# Swaps in a nanobody against a thioesterase domain-containing protein

The target was a thioesterase domain-containing protein from Pseudomonadota, possibly a single domain of it.

Target sequence: MPETPEGFAPLNRTSPYLALVGPLFQKARPGRTLQVGMRIEARHANHAGAAHIGILCLLADIAMGYATALSTEPPTPVGTVNLSLDFVSTAKVGDWIESEVEVVRVGRRLAFASCYLLVEGRRVARASTALNVVAQT

Starting nanobody, numbered sequentially: EVQLVESGGGLVQPGRSLTLSCAASGFTIDNIWMGWYRQAPGKQRELVAAIYGGRTNYADSVKGRFTISRDNAKNSIYLQMNSLRPEDTALYYCAAIDAGHSDRYEYWGQGTQVTVSS

Computed backbone of the complex, before any changes:
């Protein structure tokens, strides 16, 4: 509890994968895209004590998906078609990683976003995504 | 099985109040966008009020008169409708949209009729 930065509230998704790797947290900001964050724990680490790059992929995917969907009112449900990351520095057990998402475009069929993952302002990953817009039936 | 069930509609005189309820089952509403829509005969369905986390939004036509709220313990949202006008007459729907990636849920209730008539 004392480790969660101010303004972040639980992202209480019950999907089996998020239950396994979470908890994740969200922060809504007026006039800015939603942030998603998490604390790196020992179970997220590789043999060297650094966050496994797989958890960075998960965090980026969730952050860009939520920020994109919630950038419209009502939300635009989306599904990931492409996810690309560059891993530019490491995160360690104990680090808080948070996203800064830019929603590039929400079209009729496709949406696009990018983000950085940050530890105390230091970029640990750069990501981009292409998302399909889920048609309302 | 996901289900949304609206209740609380009825016939009321102008200037009176109603409270609509929407009970959700099959998911928890904590981090789900939920909204009230309405559709009058011959008109397009319109978003009236929405809630996500601590954030609410309202259509201009209902601001100051309608209030959306959420009770996570009862897994329900509510629409308090004050100072009702004949123009508020419509079938009111509850909707839920899961903004997550792994499962995309867009669900609608069957609707509850609100009729405002002198």
């Amino acid at each position: 509890m004392p480790e969660t930065p101010e303004g972040f509230a639980p992202l209480n998704r019950t999907s089996p994968y998020l239950a396994l790797v979470g908890p994740l947290f969200q922060k809504a900001r007026p006039g800015r895209t939603l942030q998603v964050g998490m604390r790196i724990e020992a179970r997220h680490a590789n043999h060297a004590g650094a966050a496994h790059i797989g958890i960075l992929c998960l965090l980026a995917d969730i952050a860009m998906g939520y920020a994109t969907a919630l950038s419209t009112e009502p939300p635009t449900p989306v599904g990931t078609v492409n996810l690309s990351l560059d891993f530019v520095s490491t995160a360690k057990v104990g680090d808080w990683i948070e996203s800064e998402v830019e929603v590039v475009r929400v079209g009729r069929r496709l949406a696009f976003a990018s983000c950085y993952l940050l530890v105390e302002g230091r970029r640990v990953a750069r990501a981009s995504t292409a998302l399909n817009v889920v048609a309302q039936t | 099985e996901v289900q949304l069930v609206e209740s609380g509609g009825g016939l009321v005189q102008p200037g009176r109040s109603l409270t609509l309820s929407c009970a959700a089952s099959g998911f928890t509403i904590d981090n789900i966008w939920m909204g009230w829509y309405r559709q009058a005969p011959g008109k397009q369905r319109e978003l009236v009020a929405a809630i996500y986390g601590g954030r609410t939004n309202y259509a201009d036509s209902v601001k100051g008169r309608f209030t959306i709220s959420r009770d996570n313990a009862k897994n329900s949202i509510y629409l308090q409708m004050n100072s009702l006008r004949p123009e508020d007459t419509a079938l009111y729907y509850c909707a839920a949209i899961d903004a997550g990636h792994s499962d995309r849920y867009e669900y609608w209730g069957q609707g509850t009729q609100v009729t405002v008539s002198s």

All structures and binding outcomes here were computed, and none was measured in an assay.

## Trial 1: Arg57 and Val99

Arginine in place of Asn57 and valine in place of Ala99 were predicted to impair binding. In the starting design, Asn57 in CDR2 lay against target Glu73, and Ala99 in CDR3 against target Leu70. The variant could not be placed reliably, leaving the cause unclear and the starting design as the incumbent.

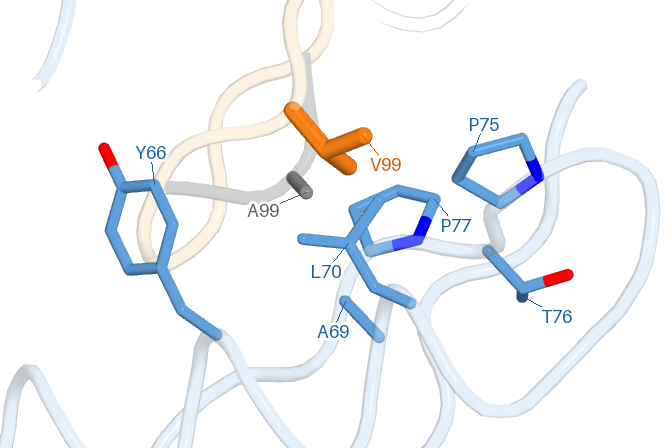
Valine in place of Ala99 near target Leu70 and Pro75, with the old side chain gray, the new orange and target residues blue. These views use one predicted model apiece and draw its polar contacts as dashes; the text follows the consensus of the predictions, so the two can differ.

## Trial 2: Phe31, Trp100 and Asn102

With phenylalanine in place of Asn31, tryptophan in place of Gly100 and asparagine in place of Ser102, computed binding went up, giving a new incumbent.

In CDR1, position 31 traded contacts with target Leu11 and Asn12 for packing against Ala9, Gln26, Lys27 and Ala28. In CDR3, where glycine had only grazed the surface, Trp100 met target Arg13, Leu18, Ile62 and Tyr66, while Asn102 formed a backbone-to-backbone hydrogen bond with target Val78. Together, burying aromatic rings and pairing backbones may have outweighed the hydrogen bonds lost by binder Asp30 and Tyr52.

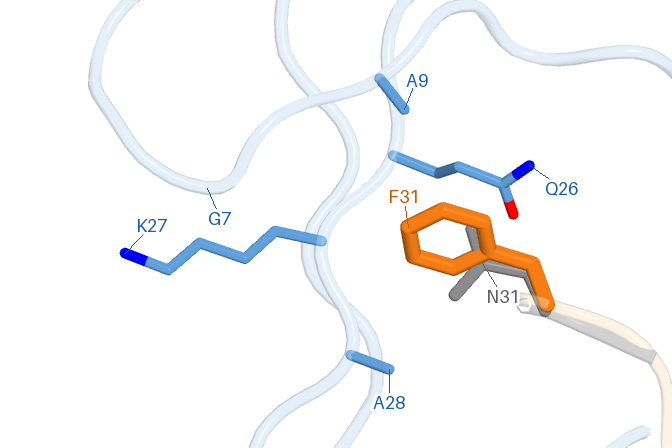
Phenylalanine in place of Asn31 near target Ala9, Gln26 and Ala28, with the old binder laid onto the new pose.

## Trial 3: Arg53 and Lys55

Arginine in place of Gly53 and lysine in place of Arg55 sent computed binding sharply down. Arg53 added packing against target Ala28. However, Arg55 had formed a salt bridge with target Glu73 and a hydrogen bond to the backbone of target Leu70, and lysine kept neither. Although the charge was conserved, lysine's single amine probably could not span both partners as arginine's broad guanidinium group had.

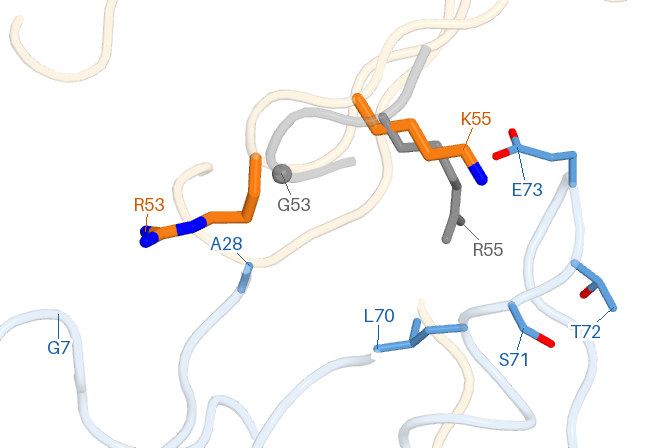
Lysine in place of Arg55 and arginine in place of Gly53, with target Ala28, Leu70 and Glu73.

## Trial 4: Val52, Tyr97, Gly99 and Val100

A variant with valine in place of both Tyr52 and Trp100, tyrosine in place of Ile97 and glycine in place of Ala99 greatly underperformed in silico. The original side chains had covered target Arg13, Tyr66, Leu70 and the proline-rich loop from Pro74 to Pro77. No dependable pose emerged, but shrinking three of them plausibly removed useful nonpolar surface.

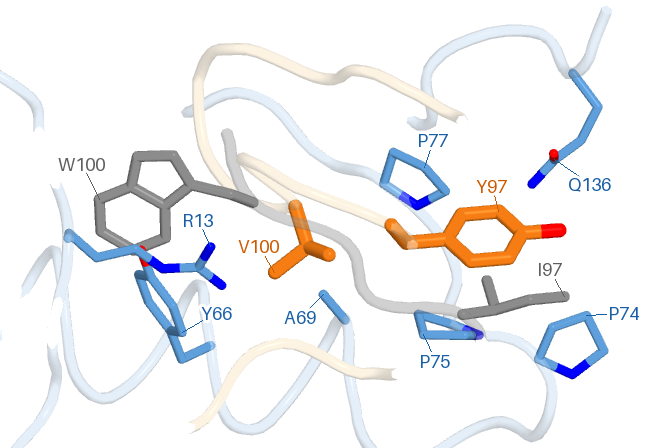
Valine in place of Trp100 and tyrosine in place of Ile97, with target Arg13, Tyr66 and Pro75.

## Trial 5: Phe52, Pro57 and Arg97

Phenylalanine in place of Tyr52, proline in place of Asn57 and arginine in place of Ile97 were predicted to impair binding severely. In the incumbent, these positions met target Leu70, Glu73, Pro74 and Pro75; the variant's placement was uncertain. Proline may have distorted CDR2, or a charge at position 97 may have suited the target's nonpolar prolines poorly.

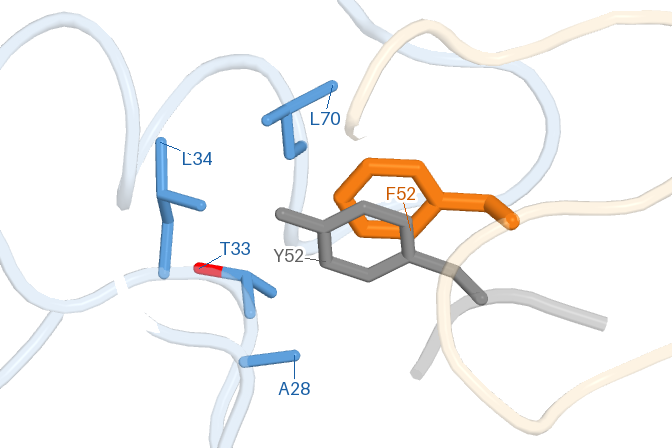
Phenylalanine in place of Tyr52, with target Thr33, Leu34 and Leu70.

## Trial 6: Ser98 and Pro101

Computed binding fell steeply with serine in place of Asp98 and proline in place of His101. Asp98 had formed a salt bridge with target Arg13, which neutral serine cannot do. His101 had made only light contact, but proline could have constrained the CDR3 backbone. Without a reliable pose, both explanations remained tentative.

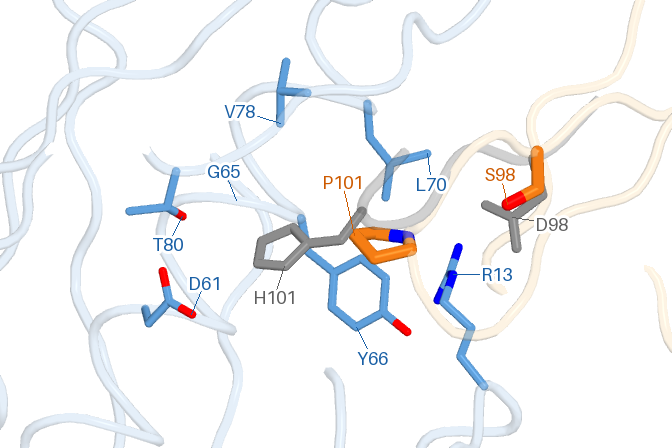
Proline in place of His101 and serine in place of Asp98, laid onto the earlier pose near target Arg13 and Asp61.

## Trial 7: Gly31, Asp52, Lys55 and Gly103

This trial put glycine in place of both Phe31 and Asp103, aspartate in place of Tyr52 and lysine in place of Arg55, and it underperformed badly in silico. No convincing complex was found. Removing the rings that met target Ala28 and Leu70, along with the arginine paired with target Glu73, probably weakened several anchors at once.

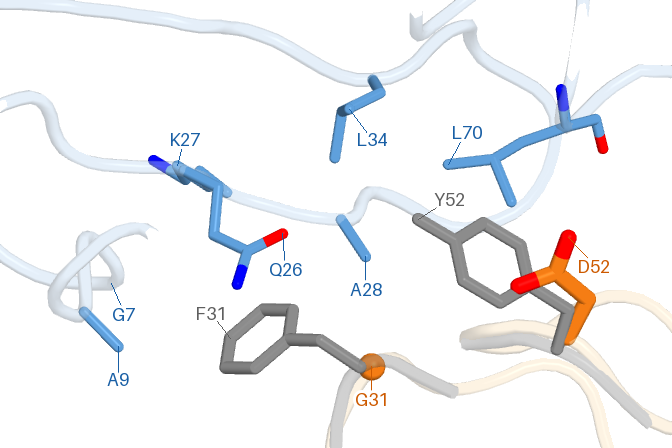
Glycine in place of Phe31 and aspartate in place of Tyr52, laid onto the earlier pose near target Ala28 and Leu70.

## Trial 8: Phe52, Asp54, Tyr102 and Ser103

A variant with phenylalanine in place of Tyr52, aspartate in place of Gly54, tyrosine in place of Asn102 and serine in place of Asp103 outperformed the incumbent in silico and replaced it.

Phe52 kept target Leu70 and added Thr33 and Leu34, a largely nonpolar patch. Asp54 rested against target Pro30 and hydrogen-bonded to the backbone of target Gly31. Tyr102 preserved the pairing with target Val78 while reaching Gly79 and Val134, and binder Trp100 joined that pairing. Position 103 stayed peripheral. No swap could be credited alone, but Phe52's presence here suggested that its companions had caused the drop in trial 5.

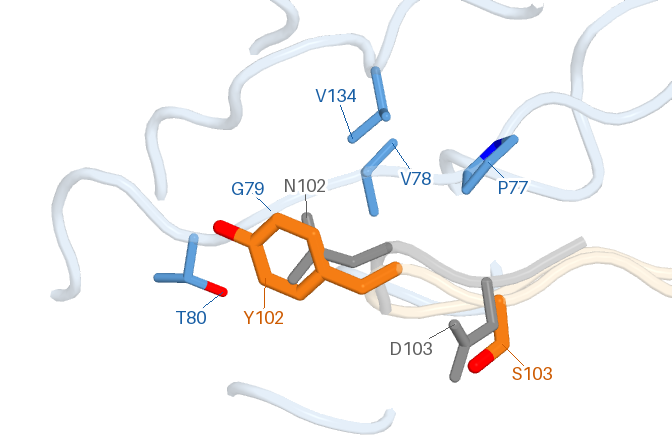
Tyrosine in place of Asn102 and serine in place of Asp103, with target Val78, Gly79 and Val134.

## Trial 9: His52, Met55, Ile98 and Val99

Histidine in place of Phe52, methionine in place of Arg55, isoleucine in place of Asp98 and valine in place of Ala99 drove computed binding far down. The variant had no trustworthy pose. It lacked the charged partners of target Glu73 and Arg13, and valine may have crowded target Pro75 to Pro77, where alanine had fitted.

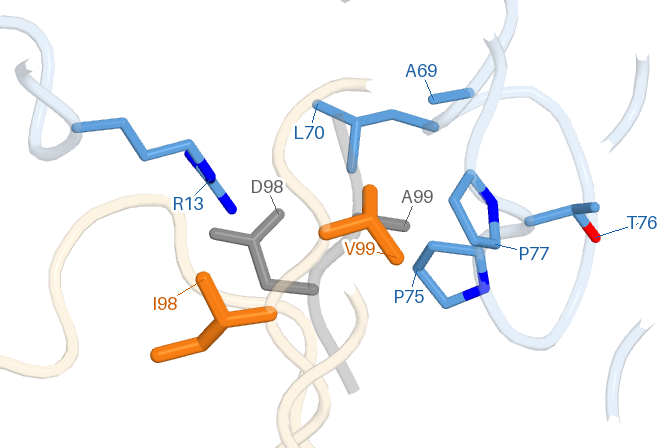
Valine in place of Ala99 and isoleucine in place of Asp98, with target Arg13, Pro75 and Pro77.

## Trial 10: Pro33, Thr52 and His55

Proline in place of Trp33, threonine in place of Phe52 and histidine in place of Arg55 were predicted to impair binding greatly. Trp33 had hydrogen-bonded to target Glu73 and covered Pro74 and Pro75, while the other two positions had engaged target Leu70. The new contacts could not be established, but the grip on this whole stretch probably suffered.

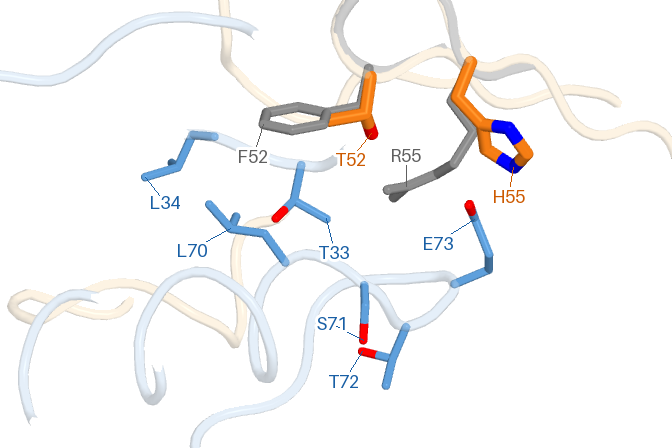
Histidine in place of Arg55 and threonine in place of Phe52, laid onto the earlier pose near target Leu70 and Glu73.

## Trial 11: Val52, Gln100, Leu101 and Phe103

With valine in place of Phe52, glutamine in place of Trp100, leucine in place of His101 and phenylalanine in place of Ser103, computed binding went far down. Val52 made no consistent contact, Gln100 kept target Arg13 but lost Tyr66 and Val78, and Leu101 lacked histidine's hydrogen bond to the backbone of target Asp61. Phe103 merely brushed target Pro77, apparently offering little compensation.

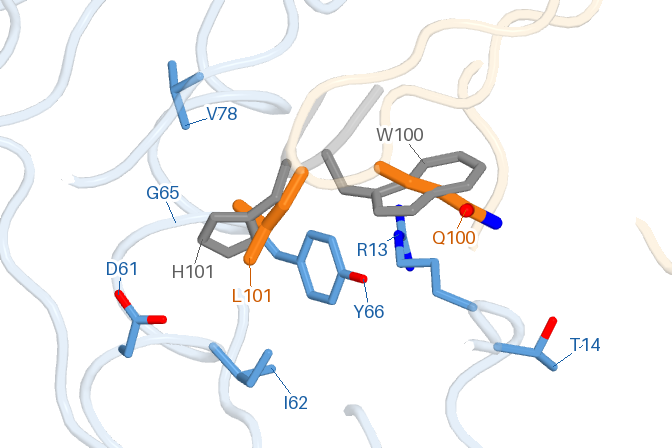
Leucine in place of His101 and glutamine in place of Trp100, with target Arg13, Asp61 and Tyr66.

## Trial 12: Phe100, Asp102, Asp103 and Ile105

Phenylalanine in place of Trp100, aspartate in place of both Tyr102 and Ser103, and isoleucine in place of Tyr105 underperformed in silico. Phe100 retained tryptophan's contacts and reached target Ile62 and Gly65, but binder His101 lost those same partners. Asp102 kept its backbone bond while giving up target Gly79 and Val134. Positions 103 and 105 hardly engaged, so lost packing seemed the likelier cause.

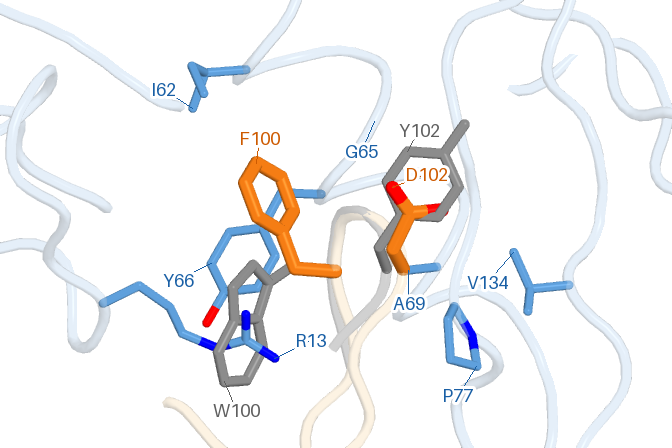
Phenylalanine in place of Trp100 and aspartate in place of Tyr102, with target Ile62, Tyr66 and Val134.

## Trial 13: Gly55 and Phe102

Glycine in place of Arg55 and phenylalanine in place of Tyr102 lowered computed binding. Gly55 lost the bonds to target Leu70 and Glu73. Phe102 still lay against target Gly79 and Val134, but neither it nor binder Trp100 paired with target Val78. New packing by binder Leu47 and Phe52 apparently did not repay these polar losses.

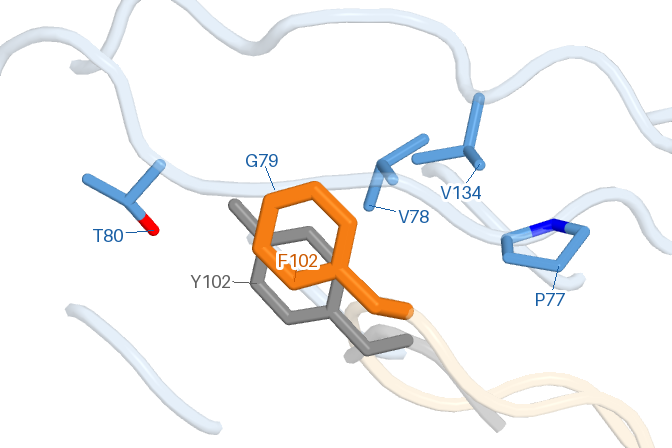
Phenylalanine in place of Tyr102, with target Val78, Gly79 and Val134.

## Trial 14: Tyr57 and His104

Tyrosine in place of Asn57 and histidine in place of Arg104 were predicted to improve binding, and both were carried forward. Tyr57 turned a glancing contact with target Glu73 into packing, joined by the binder's framework residue Leu47. His104 kept target Pro77 but lost Gln136 and a hydrogen bond to the Pro75 backbone. Fuller enclosure of Glu73 may explain the gain, though neither swap was tested alone.

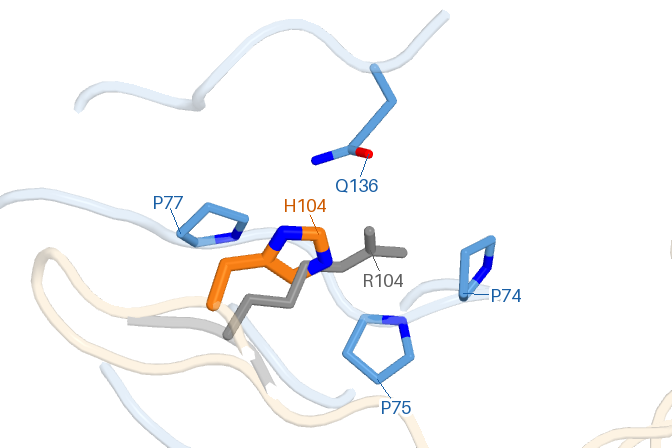
Histidine in place of Arg104, with target Pro75, Pro77 and Gln136.

## Trial 15: Arg54, Ser99, Asn102 and Arg104

Arginine in place of both Asp54 and His104, serine in place of Ala99 and asparagine in place of Tyr102 underperformed heavily in silico. The pose was unresolved. Since earlier incumbents had carried Asn102 and Arg104, suspicion fell on the charge reversal beside target Pro30 and Gly31, or on serine's hydroxyl against the target's proline-rich loop.

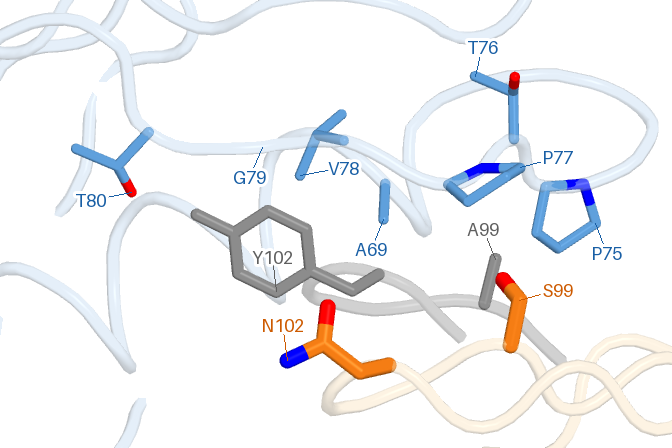
Serine in place of Ala99 and asparagine in place of Tyr102, laid onto the earlier pose near target Pro75 to Thr80.

## What the predictions favored

The best design came from trial 14 and included the swaps from trials 2 and 8. It far outperformed the start in silico, with a confidently predicted interface.

Final sequence: EVQLVESGGGLVQPGRSLTLSCAASGFTIDFIWMGWYRQAPGKQRELVAAIFGDRTYYADSVKGRFTISRDNAKNSIYLQMNSLRPEDTALYYCAAIDAWHYSHYEYWGQGTQVTVSS

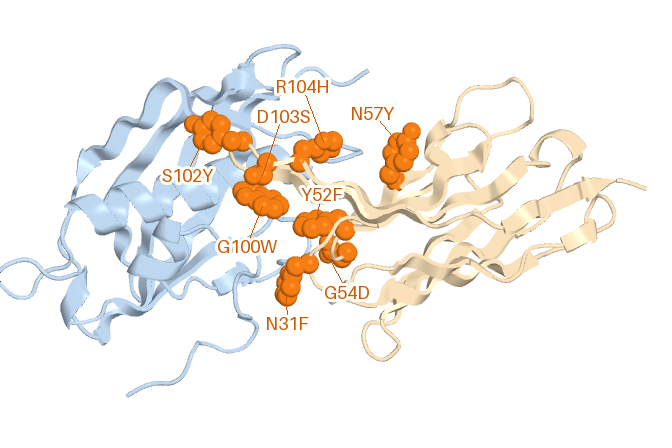
The final complex, with the target pale blue, the binder pale orange and side chains that differ from the start as orange spheres.

The predictions favored aromatic binder residues across the site: Phe31 against target Ala9 and Gln26 to Ala28, Phe52 against target Leu70, and Trp100 against target Arg13 and Tyr66. They also favored partners for two target charges. Arg13 paired with binder Asp98, and Glu73 with binder Arg55, supported by Trp33 and Tyr57.

Backbone recognition completed the modelled fit. Binder Trp100 and Tyr102 paired with the target strand at Val78, while Asp54 and His101 bonded to the target backbone at Gly31 and Asp61, respectively. Nonpolar Ile97 and small Ala99 suited the target's proline-rich loop.

The predictions disfavored designs that replaced Arg55, even with lysine, removed Asp98's charge, put small or polar residues at position 52, altered Ala99 or introduced proline at the interface. Because every trial combined swaps, these preferences remained inferences about individual positions.